Researcher: This site asks a binder to satisfy the backbone hydrogen bonds of an exposed strand while covering greasy side chains bordered by charged ones. The target is a non-specific protein-tyrosine kinase from Thermodesulfobacteriota.

Its sequence is: MSRIDKAIEMATKKRQSADREKGEDAVESAPVSDAPFVPEEAPQDVPHQAAPEMAAPLLNNPFLVTAHGTSGAASEQYRKLKSSIVKLTQLGRFDKSLMVTSATGGEGKTLTSINLAITLAQEYDHTVLLVEADIRCPSIMRYMELESSIGLTDCVLDGIDVGQALVKTGIGKLSILPAGRLVDNPVELFSSNRMQELLQEIKSRYPDRYVIVDTTPLLPFAEPQFIANVVDGVLFVVREGYTSTDKLTKALGLLKNHNLLGVVCNAVRQYQDNRYGYYGYYGYK

The starting minibinder is: MKKKEKKIKKAVKKFLIELFKIIKKEQPNSGMIIFVYIYDKELVKELKDRGKEYGINFIGNNDF

Computed backbone of the complex, before any changes:
Amino acid sequence: MSRIDKAIEMATKKRQSADREKGEDAVESAPVSDAPFVPEEAPQDVPHQAAPEMAAPLLNNPFLVTAHGTSGAASEQYRKLKSSIVKLTQLGRFDKSLMVTSATGGEGKTLTSINLAITLAQEYDHTVLLVEADIRCPSIMRYMELESSIGLTDCVLDGIDVGQALVKTGIGKLSILPAGRLVDNPVELFSSNRMQELLQEIKSRYPDRYVIVDTTPLLPFAEPQFIANVVDGVLFVVREGYTSTDKLTKALGLLKNHNLLGVVCNAVRQYQDNRYGYYGYYGYK
Amino acid sequence: MKKKEKKIKKAVKKFLIELFKIIKKEQPNSGMIIFVYIYDKELVKELKDRGKEYGINFIGNNDF
């Protein structure tokens, strides 16, 4: 039995054994269905010292490959992605705000967003704000095993200051703006002047802050196109062998007039990786 | 190499080259960075060379 199997069992038990079930059964902040993680990726060989202390469940979540320190091929990929993003900033190609999206659900965009944010923040190089803008089915706070009561939708609808809604993660200078309460009409919210003004303020308030906006997929939903009009760049996530040529063409066509910084290809099939199982590891948002 | 491994490698290469073509078509003025996780050094080298044909700066596992 590998360390990976043990991590899966621990992460699953922590998510299912909600000793505060009454608080998480409320329909205000997150969906009740918390599908268990299928096989997860853990550090390859040697666990070393953890990053600055964060809640113990975050350190043991195998989907957060960058939270386990510096080892492993998956965490090295995110360091290369970070380096490329920082280099694009230094070259003047964008001003530190970006949206992470995909053609469809299940491509790994949210895990990409989280792991990129952690990697940017972990070496104390950067202040990072991760925005949970998939308000239809928010999952960042659940993956991070953090609690929130107010977020993005509350700031827009009730005029709450963003600073009051931020959640500090304990990972370097990484903060999260949670989705907030559910709303009936996400598209109308994101197209509103109030939302556009709030996103512009988030983008410009601290010039040295990276802002990573995790949003809905491009093909089923309109929200990403409104967010794309505010952010400086777009990172497009695709799952190898999952998304059809027609869907990729259509989705990338929707980004024609935006600053596409790059494409992240997830879950690349490899014979040596059969220990992790492609379907289960990268099979949801 | 085994036939199953060769089949998987061929499928991965086909997918990524088709992705390069789509990016070139839909994003013709971009110097895209494609970020993938691939152990096979020969495949990474081939994809980097092929990516240049499409104006793509391809980044794989063994790229420093």

Modeller: Every structure here is predicted, and every effect on binding is judged from a model's rating of the interface, with nothing measured. Residues we number up to 64 are the binder's; higher numbers are the target's.

Researcher: What does A11L/F35H/I38D do? Phe35 rests against Leu81 and Val264 and pairs with the target strand; the other two are peripheral.

Modeller: It is inferior by the score, so the start remains the working design. His35 keeps Leu81 but loses Val264 and the backbone bond to Val263. Histidine is probably too polar here.

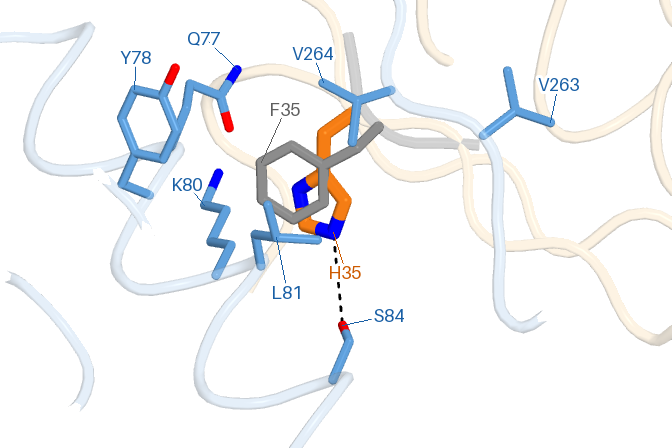
F35H near Leu81, Val263 and Val264, with the old side chain gray, the new orange and target residues blue. The close-ups each come from a single predicted structure, whose polar contacts are dashed; a bond that most other predictions lack is treated as absent in the text.

Researcher: And I23V/E26L/N61D? Ile23 grazes Leu252, Glu26 lies along Thr249, Leu252 and Gly253, and Asn61's backbone bonds to Lys80.

Modeller: By the score, inferior. Asp61 forms a salt bridge with Lys80, but Leu26 leaves Thr249 and Gln27 loses a hydrogen bond to Leu252, which may outweigh it.

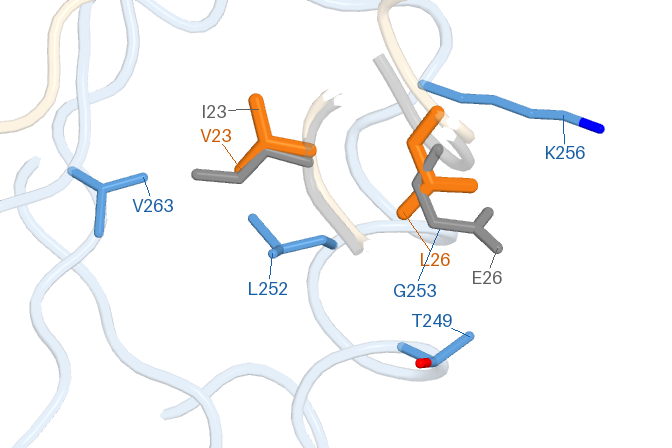
E26L and I23V near target Thr249, Leu252 and Val263.

Researcher: What about L19M/Q27M/N61Y? Gln27 bonds to the backbones of Leu252 and Leu255, Asn61 to Lys80, and Leu19 skims Val238.

Modeller: The score rates it inferior. Met19 reaches Val238 and Val263, Met27 meets Leu255 and Lys256, and Tyr61 lies against Gln77. The added packing apparently fails to repay Gln27's lost hydrogen bonds.

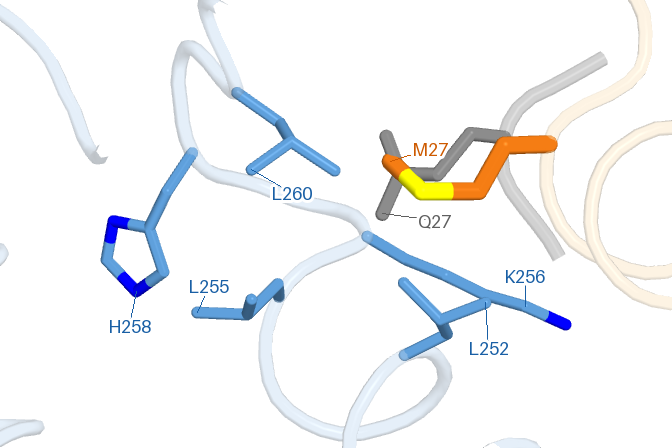
Q27M near target Leu252, Leu255 and Leu260.

Researcher: How does K4M/E26D/Y39H fare? Lys4 touches Tyr271, Glu26 the helix around Leu252, and Tyr39 Gln270.

Modeller: It is inferior. Met4 and His39 keep those partners, while Asp26 hardly reaches the helix and Gln27 loses its Leu252 bond. Aspartate may be too short.

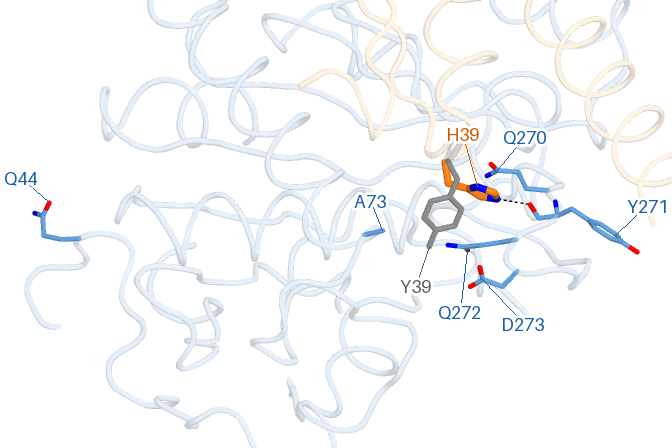
Y39H near target Gln270 and Gln272.

Researcher: And K4R/I8L/G60A? Lys4 and Ile8 share Tyr271, Ile8 also meets Arg269 and Gln270, and Gly60's backbone bonds to Lys80.

Modeller: The score is about level, so nothing is kept. Leu8 trades Gln270 for Tyr276, while Arg4 and Ala60 make only faint contact. These outer contacts seem adjustable.

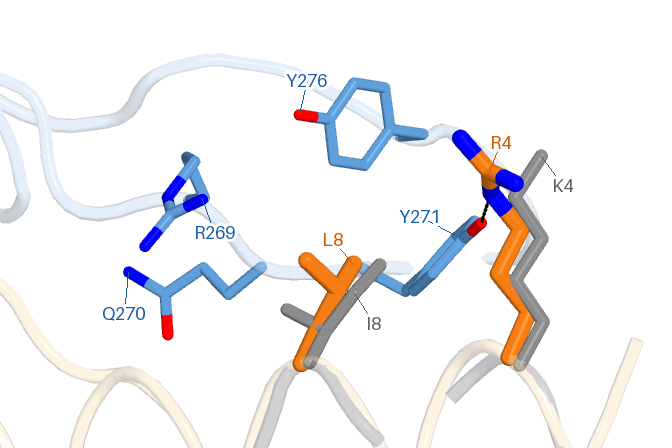
I8L and K4R near target Arg269, Tyr271 and Tyr276.

Researcher: What of E26K/I34F/V36R? Glu26 lies by Leu252, Ile34 brushes Val263, and Val36 sits against Cys265 and Val268.

Modeller: That round is inferior by the score. Phe34 takes up Phe35's strand pairing and Leu81 contact, Arg36 bonds to Cys265 and Asn266, and Ile33 loses its Val263 bond. The strand appears to slip by one residue, plausibly into a poorer fit.

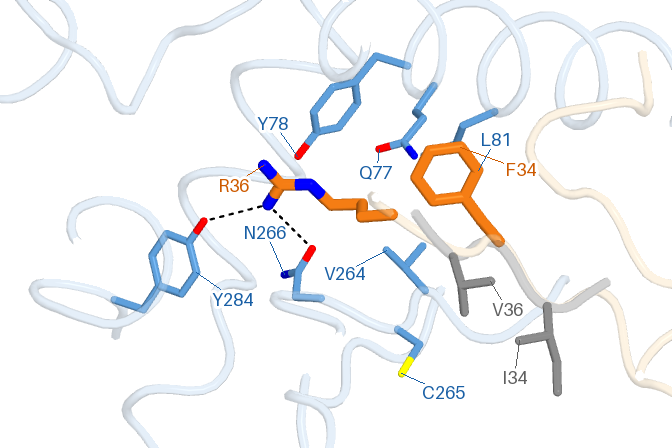
V36R and I34F near target Leu81, Cys265 and Asn266.

Researcher: And V36G/I38Y/D63Q? Besides its packing, Val36 bonds through its backbone to Gln77, as Asp63 does to Lys80; Ile38 grazes Val268.

Modeller: It scores as inferior. Both bonds disappear, all three new residues make only glancing contact, and the binder's first helix leaves Tyr271. Flexible glycine may loosen the strand.

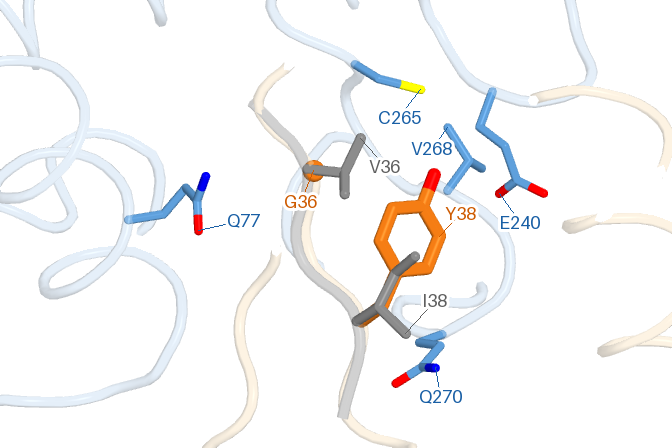
V36G and I38Y near target Gln77, Cys265 and Val268.

Researcher: What happens with F15D/V36A/D40N? Phe15 covers Val238, Glu240, Gly241 and Leu248, Val36 meets Cys265, and Asp40 skims Gln270.

Modeller: The score hardly moves, and the working design stays. Asp15 sits near the like-charged Glu240 but forms a salt bridge with Arg269, perhaps offsetting the packing lost there and at Ala36.

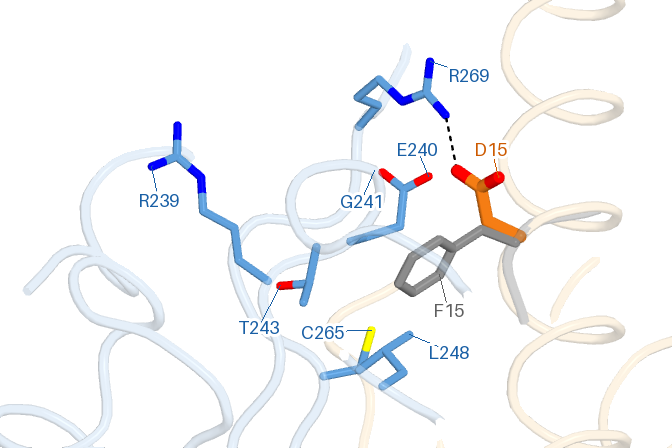
F15D near target Glu240, Leu248 and Arg269.

Researcher: And E5D/E26Q/S30T? Glu5 touches Tyr271, Glu26 the Leu252 helix, and Ser30 just reaches Leu260.

Modeller: Roughly equal by the score, and not adopted. Asp5 keeps Tyr271 and bonds to Gln272's backbone. Gln26 retains Leu252 and Gly253, suggesting that a polar side chain of glutamate's length serves without the charge.

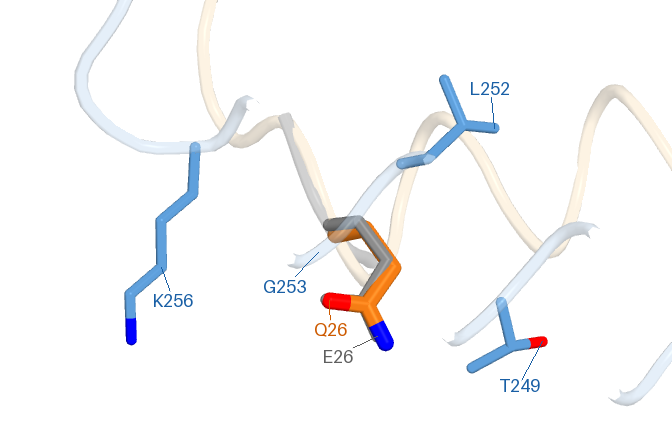
E26Q near target Thr249, Leu252 and Gly253.

Researcher: How about V12K/I22N/V36L? Val12 contacts Val268 and Arg269; Ile22 contacts Thr245, Leu248 and Thr249; Val36 contacts Cys265 and Val268.

Modeller: It is far inferior by the score. The binder cannot be placed reliably, so no contacts explain it. Lysine near Arg269 or asparagine against Leu248 could each be unfavorable.

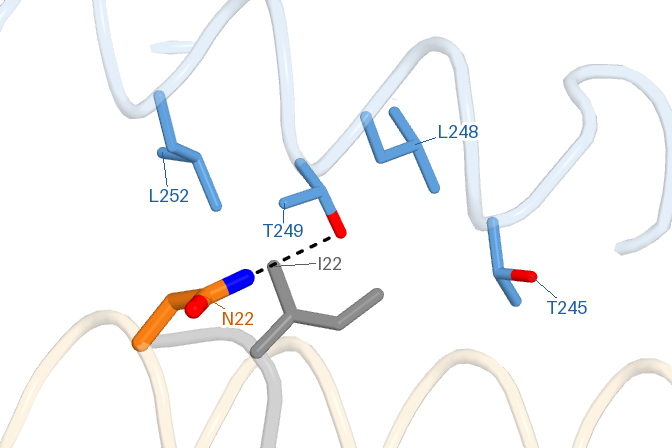
I22N near target Thr245, Leu248 and Thr249.

Researcher: And Q27F/I33T/F35W? Gln27 bonds to Leu252 and Leu255, Ile33 touches Leu88, and Phe35 covers Leu81 and Val264.

Modeller: This is superior by the score and becomes the working design. Phe27 lies across Leu252, Leu255, Lys256 and Leu260. Trp35 reaches Leu235 and hydrogen-bonds to Ser84, while Thr33 gives up Leu88; both preserve the strand pairing. The larger aromatics probably fill these hydrophobic patches better, though no single mutation can be credited.

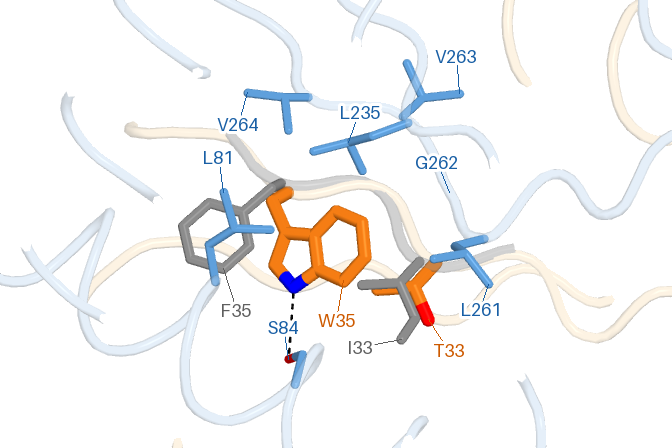
F35W and I33T near target Leu81, Ser84, Leu235 and Val263.

Researcher: From there, what does I8Q/W35T/Y37S do? Ile8 spans Arg269 to Tyr271, Trp35 fills the Leu81 patch, and Tyr37 leans on Gln77.

Modeller: The score puts it far inferior. Thr35 still pairs with the strand but loses Ser84 and Leu235, while Gln8 and Ser37 shed packing. Backbone pairing alone seems insufficient.

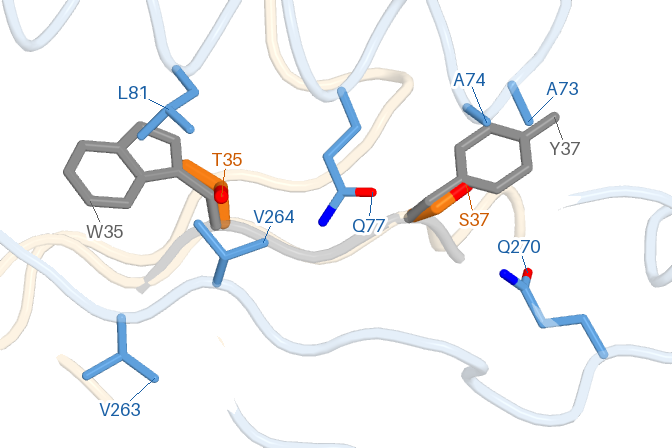
W35T and Y37S near target Gln77, Leu81 and Val263.

Researcher: And A11N/F27R/I34Q? Phe27 covers the leucine cluster, while Ala11 grazes Glu240 and Ile34 grazes Val263.

Modeller: Far inferior by the score. Arg27 bonds to the backbones of Leu255 and His258 but packs only against Leu260; Asn11 and Gln34 remain marginal. Those bonds likely cannot replace a ring over the leucines.

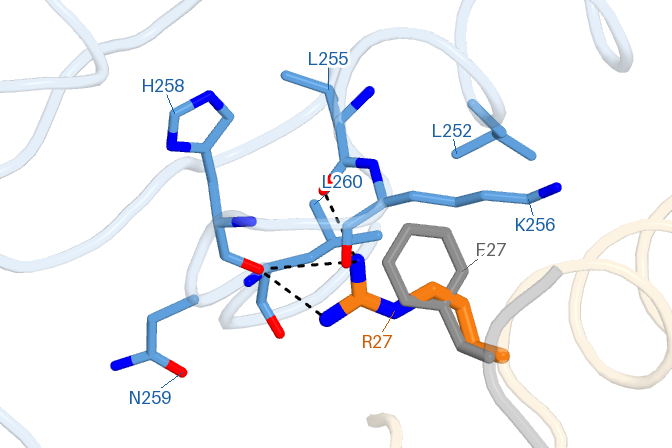
F27R near target Leu255, His258 and Leu260.

Researcher: What about I22A/S30K/Y37P? Ile22 touches Thr245, Leu248, Thr249 and Leu252, Ser30 skims Arg93, and Tyr37 meets Gln77 and bonds to Gln270.

Modeller: The result is superior by the score, and all three carry forward. Ala22 keeps only Thr249, Lys30 bonds to Asn259 and Leu260's backbone, and Pro37 nestles against Gln77, Cys265 and Val268. Lysine's reach and proline's rigidity may both help, and alanine may let the helix settle, since Ile23 and Lys25 gain contacts.

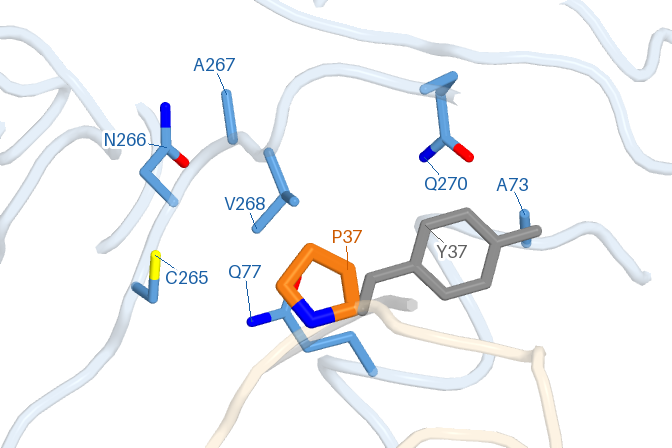
Y37P near target Gln77, Cys265 and Val268.

Researcher: And A22E/L43K/D63E? Ala22 touches Thr249, Leu43 has no lasting target contact, and Asp63 brushes Lys80.

Modeller: It scores as far inferior. Glu22 hydrogen-bonds to Thr249, but Lys25 and Glu26 lose that residue, suggesting a displaced helix. Lys43 stays off the target and might disturb the binder's own fold.

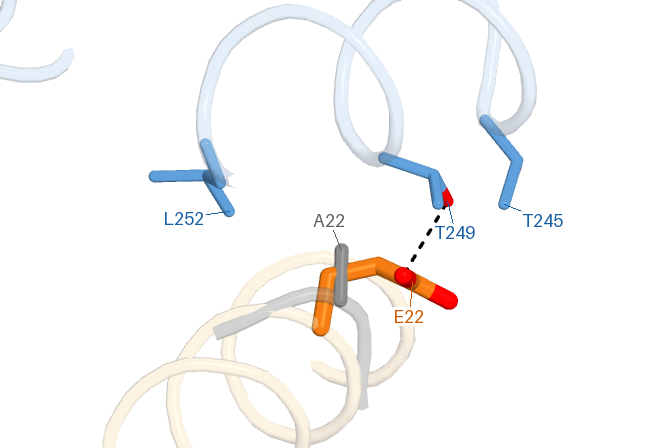
A22E near target Thr245, Thr249 and Leu252.

Researcher: How does V12I/E18N/A22I compare? Val12 meets Glu240, Val268 and Arg269, Glu18 grazes Thr245, and Ala22 touches Thr249.

Modeller: About even by the score, so the working design stands. Ile12 swaps Arg269 for Tyr271, and Asn18 bonds to Thr245. Ile22 regains Thr245 and Leu248 as its neighbors lose contacts, apparently a fair exchange.

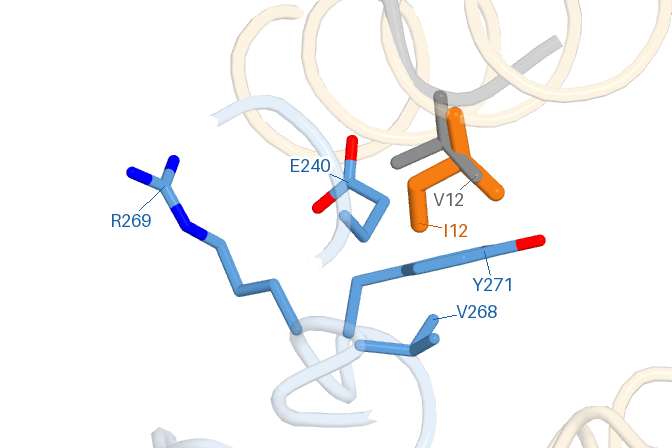
V12I near target Glu240, Val268 and Tyr271.

Researcher: And F15L/E26D/P37M? Phe15 covers Glu240, Gly241 and Leu248, Glu26 lies along the Leu252 helix, and Pro37 meets Gln77, Cys265 and Val268.

Modeller: By the score, far inferior. Leu15 keeps only Glu240, Asp26 only bonds to Gly253's backbone, and Met37 turns toward Tyr78, pairing with Cys265 but leaving Val268. Since Phe15 was replaceable in an earlier round, positions 26 and 37 are the likelier causes.

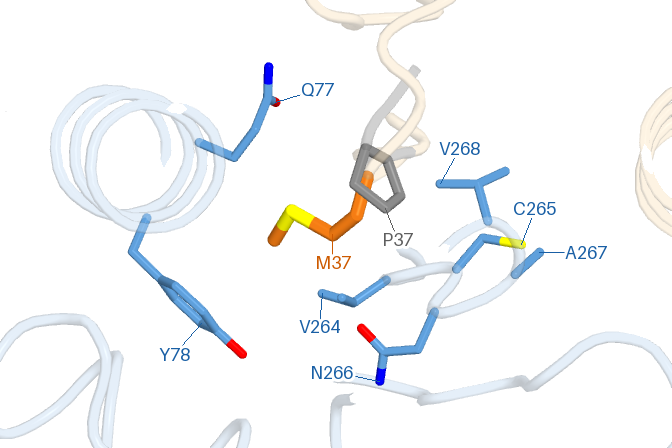
P37M near target Gln77, Tyr78 and Cys265.

Researcher: Which design is best overall?

Modeller: The one combining Q27F/I33T/F35W with I22A/S30K/Y37P. It is far superior to the start by the score, with a confidently predicted interface.

Its sequence is: MKKKEKKIKKAVKKFLIELFKAIKKEFPNKGMTIWVPIYDKELVKELKDRGKEYGINFIGNNDF

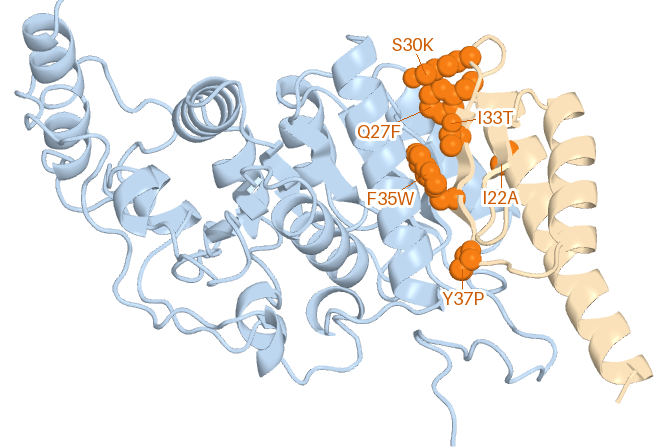
The final complex, with the target pale blue, the binder pale orange and side chains changed from the start as orange spheres.

Researcher: What does this target want from a binder?

Modeller: The predictions favor a strand paired with target Val263 and Cys265 through binder positions 33 and 35, with tryptophan at 35 to reach Leu235 and bond to Ser84. They favor phenylalanine at 27 over the leucine cluster, lysine at 30, valine or alanine at 36, and proline at 37. Along the helix, they favor aliphatic residues at 8 and 12, alanine or isoleucine at 22, and glutamate or glutamine at 26.

Because the mutations come in groups, each preference is an inference. With that caution, the predictions disfavor smaller polar residues at 35, methionine or arginine at 27, polar residues at 22, aspartate at 26, serine or methionine at 37, and glycine or larger side chains than valine at 36.